An exposed patch of aromatic and aliphatic side chains poses a problem of fit: a binder has to cover the nonpolar surface while finding partners for the charges and backbone groups around it. The MRH domain of human glucosidase 2 subunit beta presents such a site, and the binder here is an antibody Fv.

Target sequence: SQCYELTTNEYVYRLCPFKLVSQKPKLGGSPTSLGTWGSWIGPDHDKFSAMKYEQGTGCWQGPNRSTTVRLLCGKETMVTSTTEPSRCEYLMELMTPAACPE

Starting Fv: VH: QVQLQQSGPRLVRPSQTLSLTCAISGDSVSTSGAFWSWIRQSPSRGLEWLGRTFYRSSWSNDYAVSVKSRITVNPDTSRNQFTLQLNSVTPEDTALYYCARSFRGSGGLSLVFTYWGQGTLVTVSS VL: QSALTQPASVSGSPGQSITISCTGTSSDVGSMEFLSWYQQHPDKAPKVLLYEVSERASGVSSRFSGSKSGNTASLTISGLQAEDQADYHCSSLADLTSLVFGGGTKLTVL

A model of the two together, with the target as the first chain:
Amino acid sequence: SQCYELTTNEYVYRLCPFKLVSQKPKLGGSPTSLGTWGSWIGPDHDKFSAMKYEQGTGCWQGPNRSTTVRLLCGKETMVTSTTEPSRCEYLMELMTPAACPE
Amino acid sequence: QVQLQQSGPRLVRPSQTLSLTCAISGDSVSTSGAFWSWIRQSPSRGLEWLGRTFYRSSWSNDYAVSVKSRITVNPDTSRNQFTLQLNSVTPEDTALYYCARSFRGSGGLSLVFTYWGQGTLVTVSS
Amino acid sequence: QSALTQPASVSGSPGQSITISCTGTSSDVGSMEFLSWYQQHPDKAPKVLLYEVSERASGVSSRFSGSKSGNTASLTISGLQAEDQADYHCSSLADLTSLVFGGGTKLTVL
């Protein structure tokens, strides 16, 4: 199966759909789990617009790591951003043609 | 109403390129929301989805990992058809090949293959 | 080996109900919520029966129903008829852009 990566200044973030979200230090080191596949969590009228990955590596002074992946319409499948809006709670954006309306 | 008519050679030699065409009537290859796929079937592997082409402001493709290095699926809007090219074939590529149109179901991610071509049995042998 | 596992064959008598299973692994199968079922008679292309686990395609008899529990989807055919003798295939996402089919189940009506 295929995984998608986003390289930032410090980390490589990796999404393997329906499996795992992880981060790995750019300069080497072991990956840290940011969550394993949980469920679709989009709103009732658009349930499949967001994925939740949960039960990631424990976090000092925070919840176990988890990631919400928002699916956005785009021409190819690629991770376009990863942020950490709350401690150890990540938000990832994935563009994909699969998310385009129709 | 929608019909998919396949054409192409039935015998291909190893190392050559397998090329098939799927002509569409009753719909346009550029129809918004439609995905145009190739699927093959063999006794040993059953049904295998190979890849697709589709139009969303521009043309895009998705290919199965198993064939990604050898496959191309192209639309031809002027002839209202789409094609399969599979390079470097071996006898393991012998199969019944189908083209199919799908739309997404509710929720945007399901693919429902509602129309299929008649099938083309392609044998790869010397 | 297919990432979706189906029994190779099942059988039943006219009038009975039968169930065909399709089981995915978490490592090779996407969400089972996108599970579809296809019927294929000899020498014919597959025909969609169900999609998104339980939604019947247009024109499909209510004798065909679907459900899932965990990573196993089930196709149930009630009031089995001779014409139901066919191969049955499940399919789902392998990832967000790829699809996978089960190995197929041959249904024999005795």
């Amino acid at each position: 199966s295929q995984c998608y990566e986003l390289t930032t200044n410090e980390y490589v973030y990796r999404l393997c759909p329906f499996k795992l979200v992880s981060q790995k230090p750019k300069l080497g080191g072991s990956p840290t789990s940011l969550g394993t596949w949980g469920s679709w969590i989009g709103p009732d009228h658009d349930k499949f617009s967001a994925m939740k990955y949960e039960q990631g590596t424990g976090c000092w002074q925070g919840p176990n790591r988890s990631t919400t992946v928002r699916l956005l319409c785009g021409k190819e499948t690629m991770v376009t951003s990863t942020t950490e809006p709350s401690r150890c709670e990540y938000l990832m954006e994935l563009m994909t043609p699969a998310a385009c309306p129709e | 109403q929608v019909q998919l008519q396949q054409s192409g050679p039935r015998l291909v030699r190893p190392s050559q390129t397998l090329s098939l065409t799927c002509a569409i009537s009753g719909d346009s290859v550029s129809t918004s929301g439609a995905f145009w796929s190739w699927i093959r079937q063999s006794p040993s592997r059953g049904l295998e989805w190979l890849g697709r082409t589709f139009y969303r402001s521009s043309w895009s493709n998705d290919y199965a990992v198993s064939v990604k290095s050898r496959i191309t699926v192209n639309p031809d809007t002027s002839r209202n058809q789409f094609t399969l090219q599979l390079n470097s074939v071996t006898p393991e590529d012998t199969a019944l090949y189908y083209c199919a149109r799908s739309f997404r179901g509710s929720g945007g991610l399901s693919l429902v293959f509602t129309y299929w071509g008649q099938g083309t049995l392609v044998t790869v042998s010397s | 080996q297919s990432a979706l596992t189906q029994p190779a064959s099942v059988s039943g008598s006219p009038g009975q109900s039968i169930t065909i299973s399709c089981t995915g692994t978490s490592s090779d199968v996407g969400s089972m919520e996108f599970l579809s079922w296809y019927q294929q008679h000899p020498d014919k292309a597959p025909k969609v029966l169900l999609y998104e686990v339980s939604e019947r395609a247009s024109g499909v008899s209510s004798r065909f129903s679907g459900s899932k529990s965990g990573n196993t989807a089930s196709l149930t055919i009630s009031g089995l008829q001779a014409e139901d003798q066919a191969d049955y295939h499940c399919s789902s996402l392998a990832d967000l852009t790829s699809l996978v089919f089960g190995g197929g189940t041959k249904l024999t009506v005795l």

Numbering is sequential along each chain, with no antibody scheme applied. All structures and binding outcomes here are computer predictions, not measurements.

At the start, light-chain loops cover target P17, F18, W40 and F48. Heavy-chain loops also reach target W40 and follow the C-terminal stretch from P97 to E102. Each candidate is built on the baseline, the best design so far, and compared with it.

Light-chain S31N is predicted to leave binding about the same. The serine rests against target F18, whereas the asparagine lies against target W37 and G38 and hydrogen-bonds with both. Heavy-chain contacts also rearrange, so gains and losses may cancel. The starting design remains the baseline.

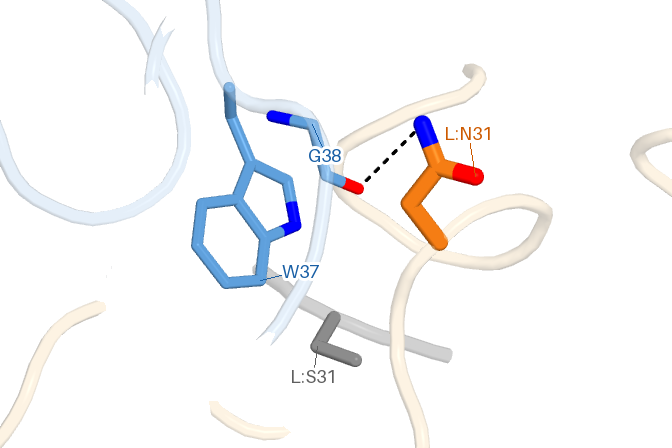
Light-chain S31N near target W37 and G38, with the old binder laid onto the new pose, the old side chain gray, the new one orange and target residues blue. These views use one predicted model apiece and draw its polar contacts as dashes; the description keeps to bonds found in a majority of the models.

Heavy-chain G108A + light-chain S31W is predicted to weaken binding. The alanine meets target A99, and the tryptophan covers target P17 as well as F18. However, the pose shifts, and light-chain L96 loses those same two residues. The large ring may displace a useful contact, though its effect cannot be separated from the alanine's. Neither change is kept.

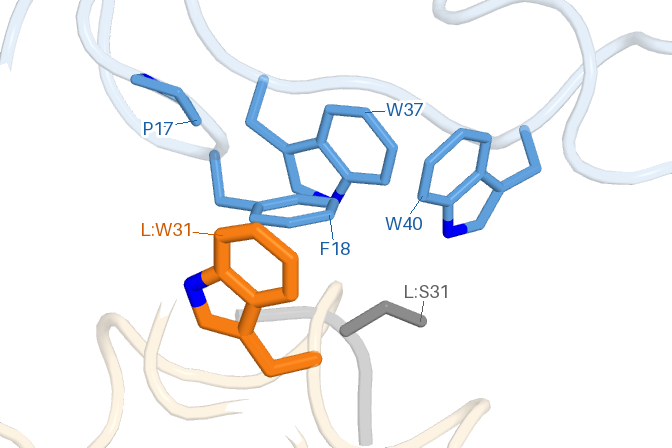
Light-chain S31W with target P17, F18, W37 and W40.

For light-chain G30V + F34L, the prediction is stronger binding. Position 30 only grazes target F18 before and after, while the leucine keeps the phenylalanine's partners, target W40 and F48. Light-chain E33 gains contact with target W40, and light-chain L96 loses target F18. A smaller nonpolar side chain may sit more easily against the two rings. Both changes enter the baseline.

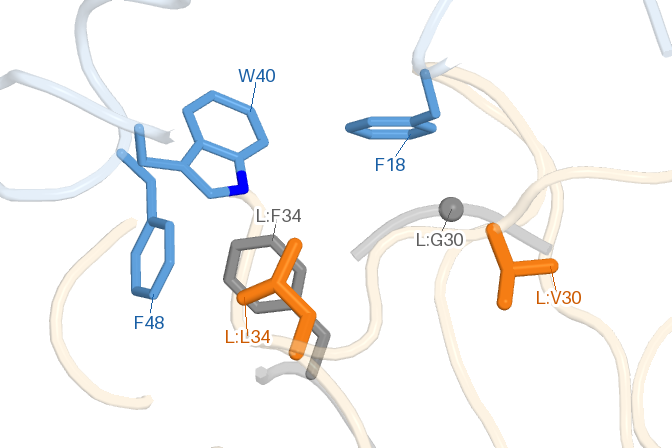
Light-chain F34L and G30V with target F18, W40 and F48.

Heavy-chain G107S + L111T + T114D is predicted to strengthen binding. The serine reaches target F48, where glycine had no lasting contact, and light-chain L96 regains target F18. Positions 111 and 114 have no steady target partner in either form, so any contribution is probably through the shape of their loop, CDR-H3. All three are carried forward, with their separate roles unresolved.

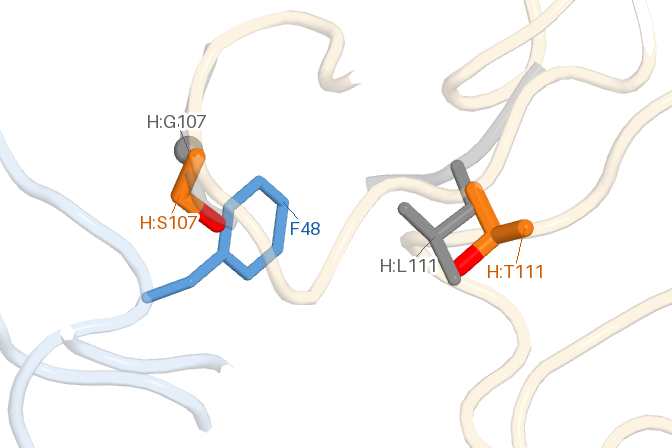
Heavy-chain G107S and L111T with target F48.

Much weaker binding is predicted for heavy-chain R104W + G108V + light-chain D95H. The tryptophan lies against target P101 and E102 but lacks the arginine's hydrogen bond to the target C100 backbone. The valine touches target A98 and A99 without glycine's backbone bond to A98. The histidine keeps a backbone bond to target Y4 but drops the aspartate's bond to the target Q2 backbone. Each change trades a hydrogen bond for packing, plausibly a poor exchange, and the baseline stands.

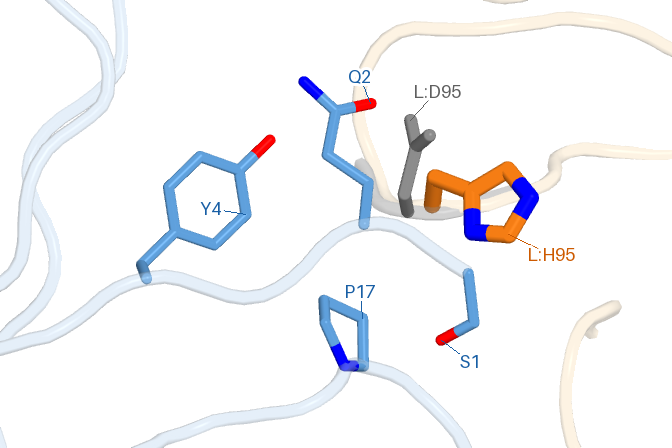
Light-chain D95H with target S1, Q2, Y4 and P17.

Light-chain E52N + D95H + L96S is predicted to weaken binding greatly. In the baseline, E52 touches target F48, D95 holds target Q2 and Y4, and L96 nestles among target P17, F18, M51 and L94. The candidate cannot be placed reliably, so its contacts are unknown. Removing a polar anchor and a nonpolar one together is a possible cause. The changes are discarded.

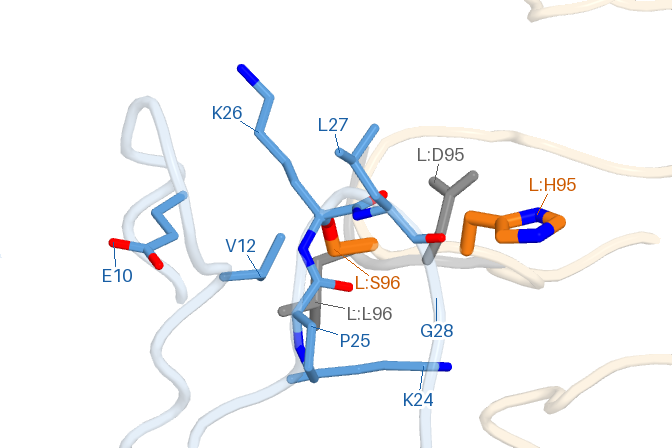
Light-chain L96S and D95H, with the old binder laid onto the new pose and target E10, V12 and K24 through G28 drawn.

Heavy-chain V112P is predicted to strengthen binding. Neither residue makes sustained contact with the target, so direct contacts do not explain the result, although proline may restrain CDR-H3 in a useful shape. Elsewhere, heavy-chain S32, R56 and S60 settle against target E102, C100 and P97, respectively. Heavy-chain S60 gives up its bond to the target K75 backbone, and heavy-chain L109 leaves target A98. The proline joins the baseline.

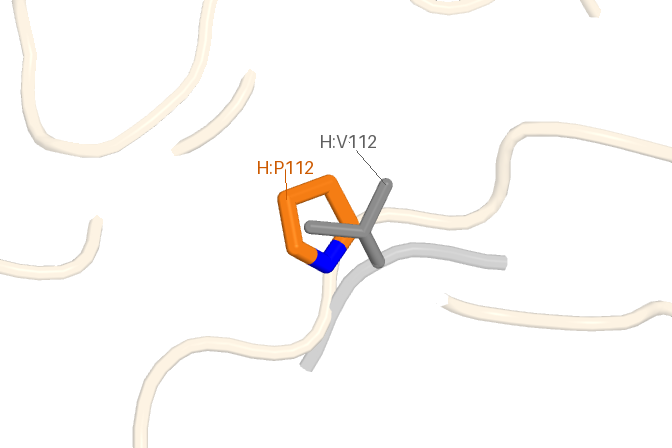
Heavy-chain V112P, with no target residue near enough to be drawn.

With heavy-chain R104N + S107F + light-chain V29Y, predicted binding weakens. The asparagine hydrogen-bonds to target E102 but cannot supply the salt bridge that arginine now makes there. The phenylalanine spreads over target F48, S49 and A99, where serine by now only brushes F48. Light-chain position 29 switches from target S1 to F18 and K19. Lost charge pairing or added bulk could be responsible, and none of these changes is retained.

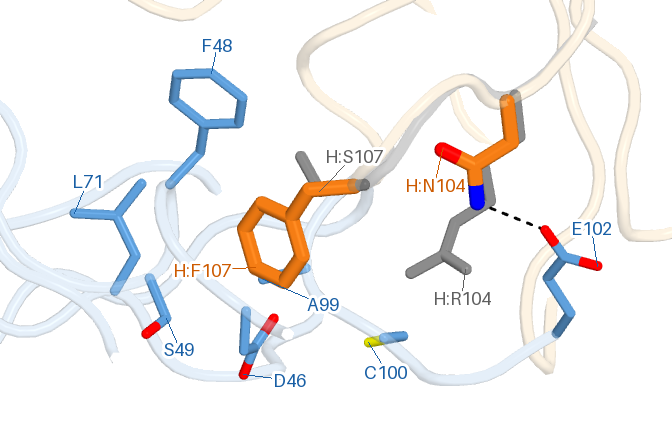
Heavy-chain S107F and R104N with target D46, F48, S49, L71, A99, C100 and E102.

Heavy-chain G33H + light-chain L34W + D95S is predicted to weaken binding sharply. The histidine gains a hydrogen bond to target E102, and the tryptophan covers target W40 as well as F48. The serine, however, loses the aspartate's bonds to target Q2 and Y4. The heavy-chain R104 salt bridge also disappears, and light-chain L96 releases target F18 and M51. These losses seem to outweigh the additions, and the baseline stays.

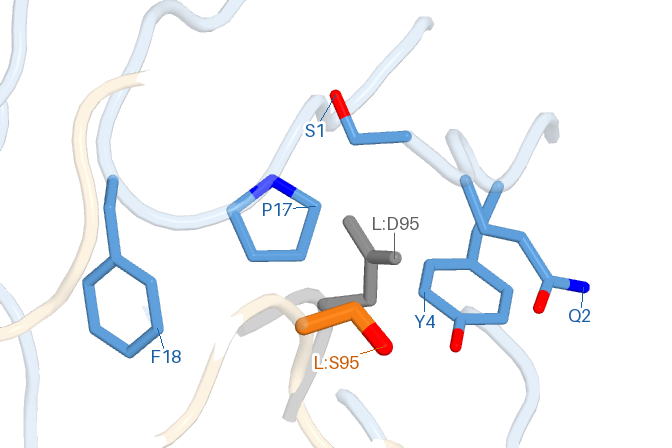
Light-chain D95S with target S1, Q2, Y4, P17 and F18.

Light-chain L34F, a return to the starting residue, is predicted to weaken binding. The baseline leucine touches target F48, while the ring touches both W40 and F48. Across the interface, heavy-chain S32, R56 and S60 lose their packing on the target's C-terminal stretch, although some hydrogen bonds return. This isolated change supports keeping leucine, perhaps because the ring alters how the whole Fv sits.

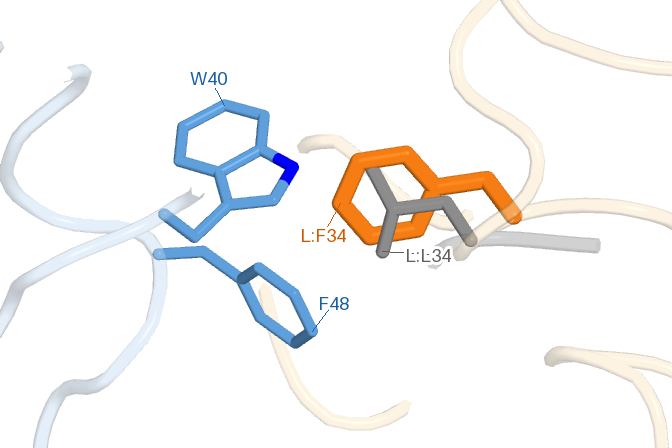
Light-chain L34F beside target W40 and F48.

Light-chain S31N + L34F also weakens predicted binding. The asparagine preserves the serine's present contact with target F18 and hydrogen bond to W40, and adds packing on W40. The phenylalanine again spans target W40 and F48, and the same heavy-chain packing is lost. Asparagine apparently cannot offset the ring, so the pair is set aside.

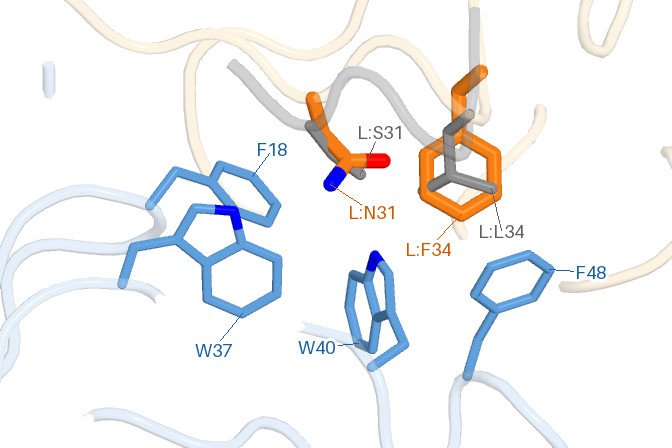
Light-chain S31N and L34F with target F18, W37, W40 and F48.

On its own, heavy-chain S107F is predicted to weaken binding severely. A glancing contact with target F48 becomes packing along H45, D46, K47 and F48, a largely polar stretch. Meanwhile, heavy-chain R104 loses its salt bridge to target E102, and light-chain D95 leaves target S1. The ring finds different partners in the two candidates that carry it, and both fare worse, suggesting that its bulk is hard to accommodate. Serine stays.

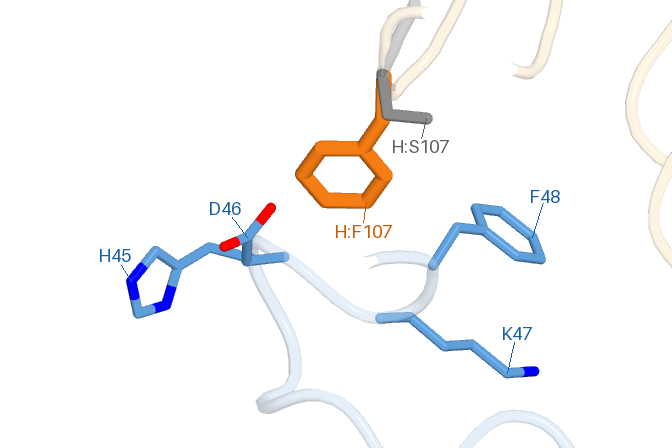
Heavy-chain S107F with target H45, D46, K47 and F48.

Heavy-chain S32A + light-chain L34I leaves predicted binding essentially unchanged. Alanine rests against target E102 as serine does, and isoleucine touches target W40 in addition to F48. Light-chain D28 and V29 gain backbone hydrogen bonds with target F18, possibly balancing the loss of the heavy-chain R104 salt bridge. Touching target W40 from light-chain position 34 therefore seems harmless in itself. The baseline is retained.

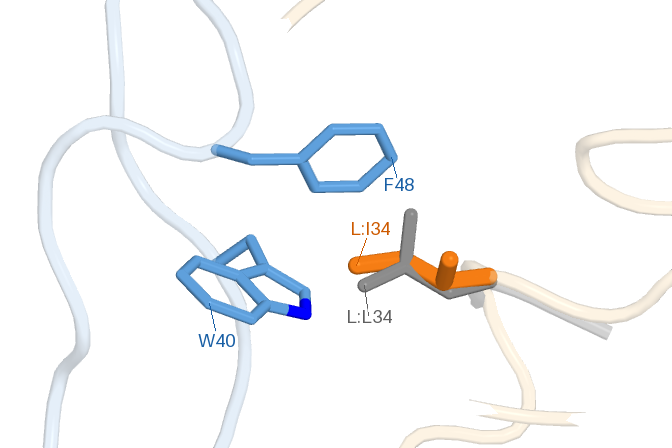
Light-chain L34I beside target W40 and F48.

For light-chain S31Y + E33M + L96I, binding is predicted to be far weaker. The tyrosine contacts target F18, W37 and W40 but forfeits the serine's hydrogen bond to W40. Methionine keeps the glutamate's partners, target W40 and F48, while isoleucine exchanges target F18 for T96. Heavy-chain S32, R56 and S60 lose their packing too. Poor shape matching may be the cause, though no single change can be blamed, and all are dropped.

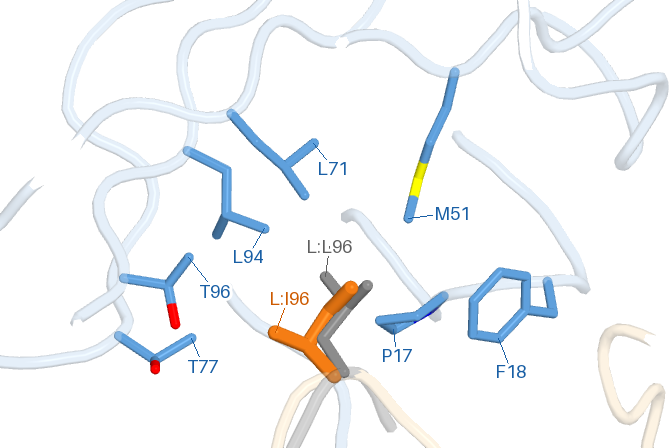
Light-chain L96I with target P17, F18, M51, L71, T77, L94 and T96.

The best design overall carries heavy-chain G107S + L111T + V112P + T114D and light-chain G30V + F34L. It is predicted to bind far more strongly than the start, with a confidently modelled interface.

Final Fv: VH: QVQLQQSGPRLVRPSQTLSLTCAISGDSVSTSGAFWSWIRQSPSRGLEWLGRTFYRSSWSNDYAVSVKSRITVNPDTSRNQFTLQLNSVTPEDTALYYCARSFRGSSGLSTPFDYWGQGTLVTVSS VL: QSALTQPASVSGSPGQSITISCTGTSSDVVSMELLSWYQQHPDKAPKVLLYEVSERASGVSSRFSGSKSGNTASLTISGLQAEDQADYHCSSLADLTSLVFGGGTKLTVL

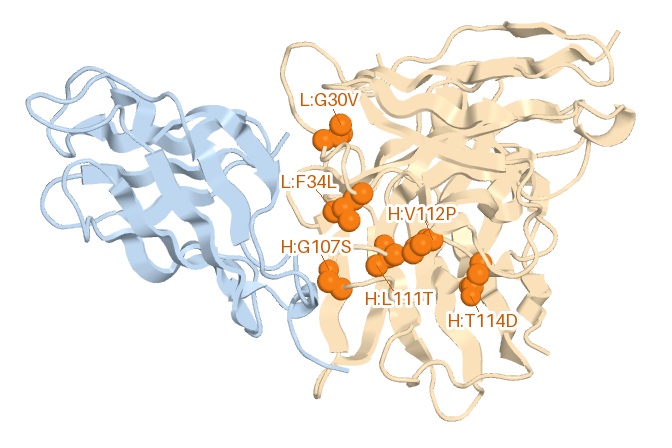
The final complex, with the target pale blue, the binder pale orange and side chains that differ from the start shown as orange spheres.

The predictions favor moderately sized aliphatic side chains over this target's nonpolar surface: light-chain L96 against target P17, F18, M51 and L94, heavy-chain L109 against target W40 and F48, and leucine, or perhaps isoleucine, at light-chain 34. Around them, the favored polar partners are light-chain D95 for target Q2 and Y4, light-chain S31 for target W40, and heavy-chain R104 for target E102. Support for these polar choices and for light-chain L96 comes mainly from combined changes, and heavy-chain L109 is never varied. Within CDR-H3, the predictions favor a small residue at 107 and proline at 112, even though the proline has no steady target contact.

They disfavor aromatic rings at light-chain 34 and heavy-chain 107, probably also at light-chain 31, and combinations that sacrifice the hydrogen bonds at the target's two ends for extra packing.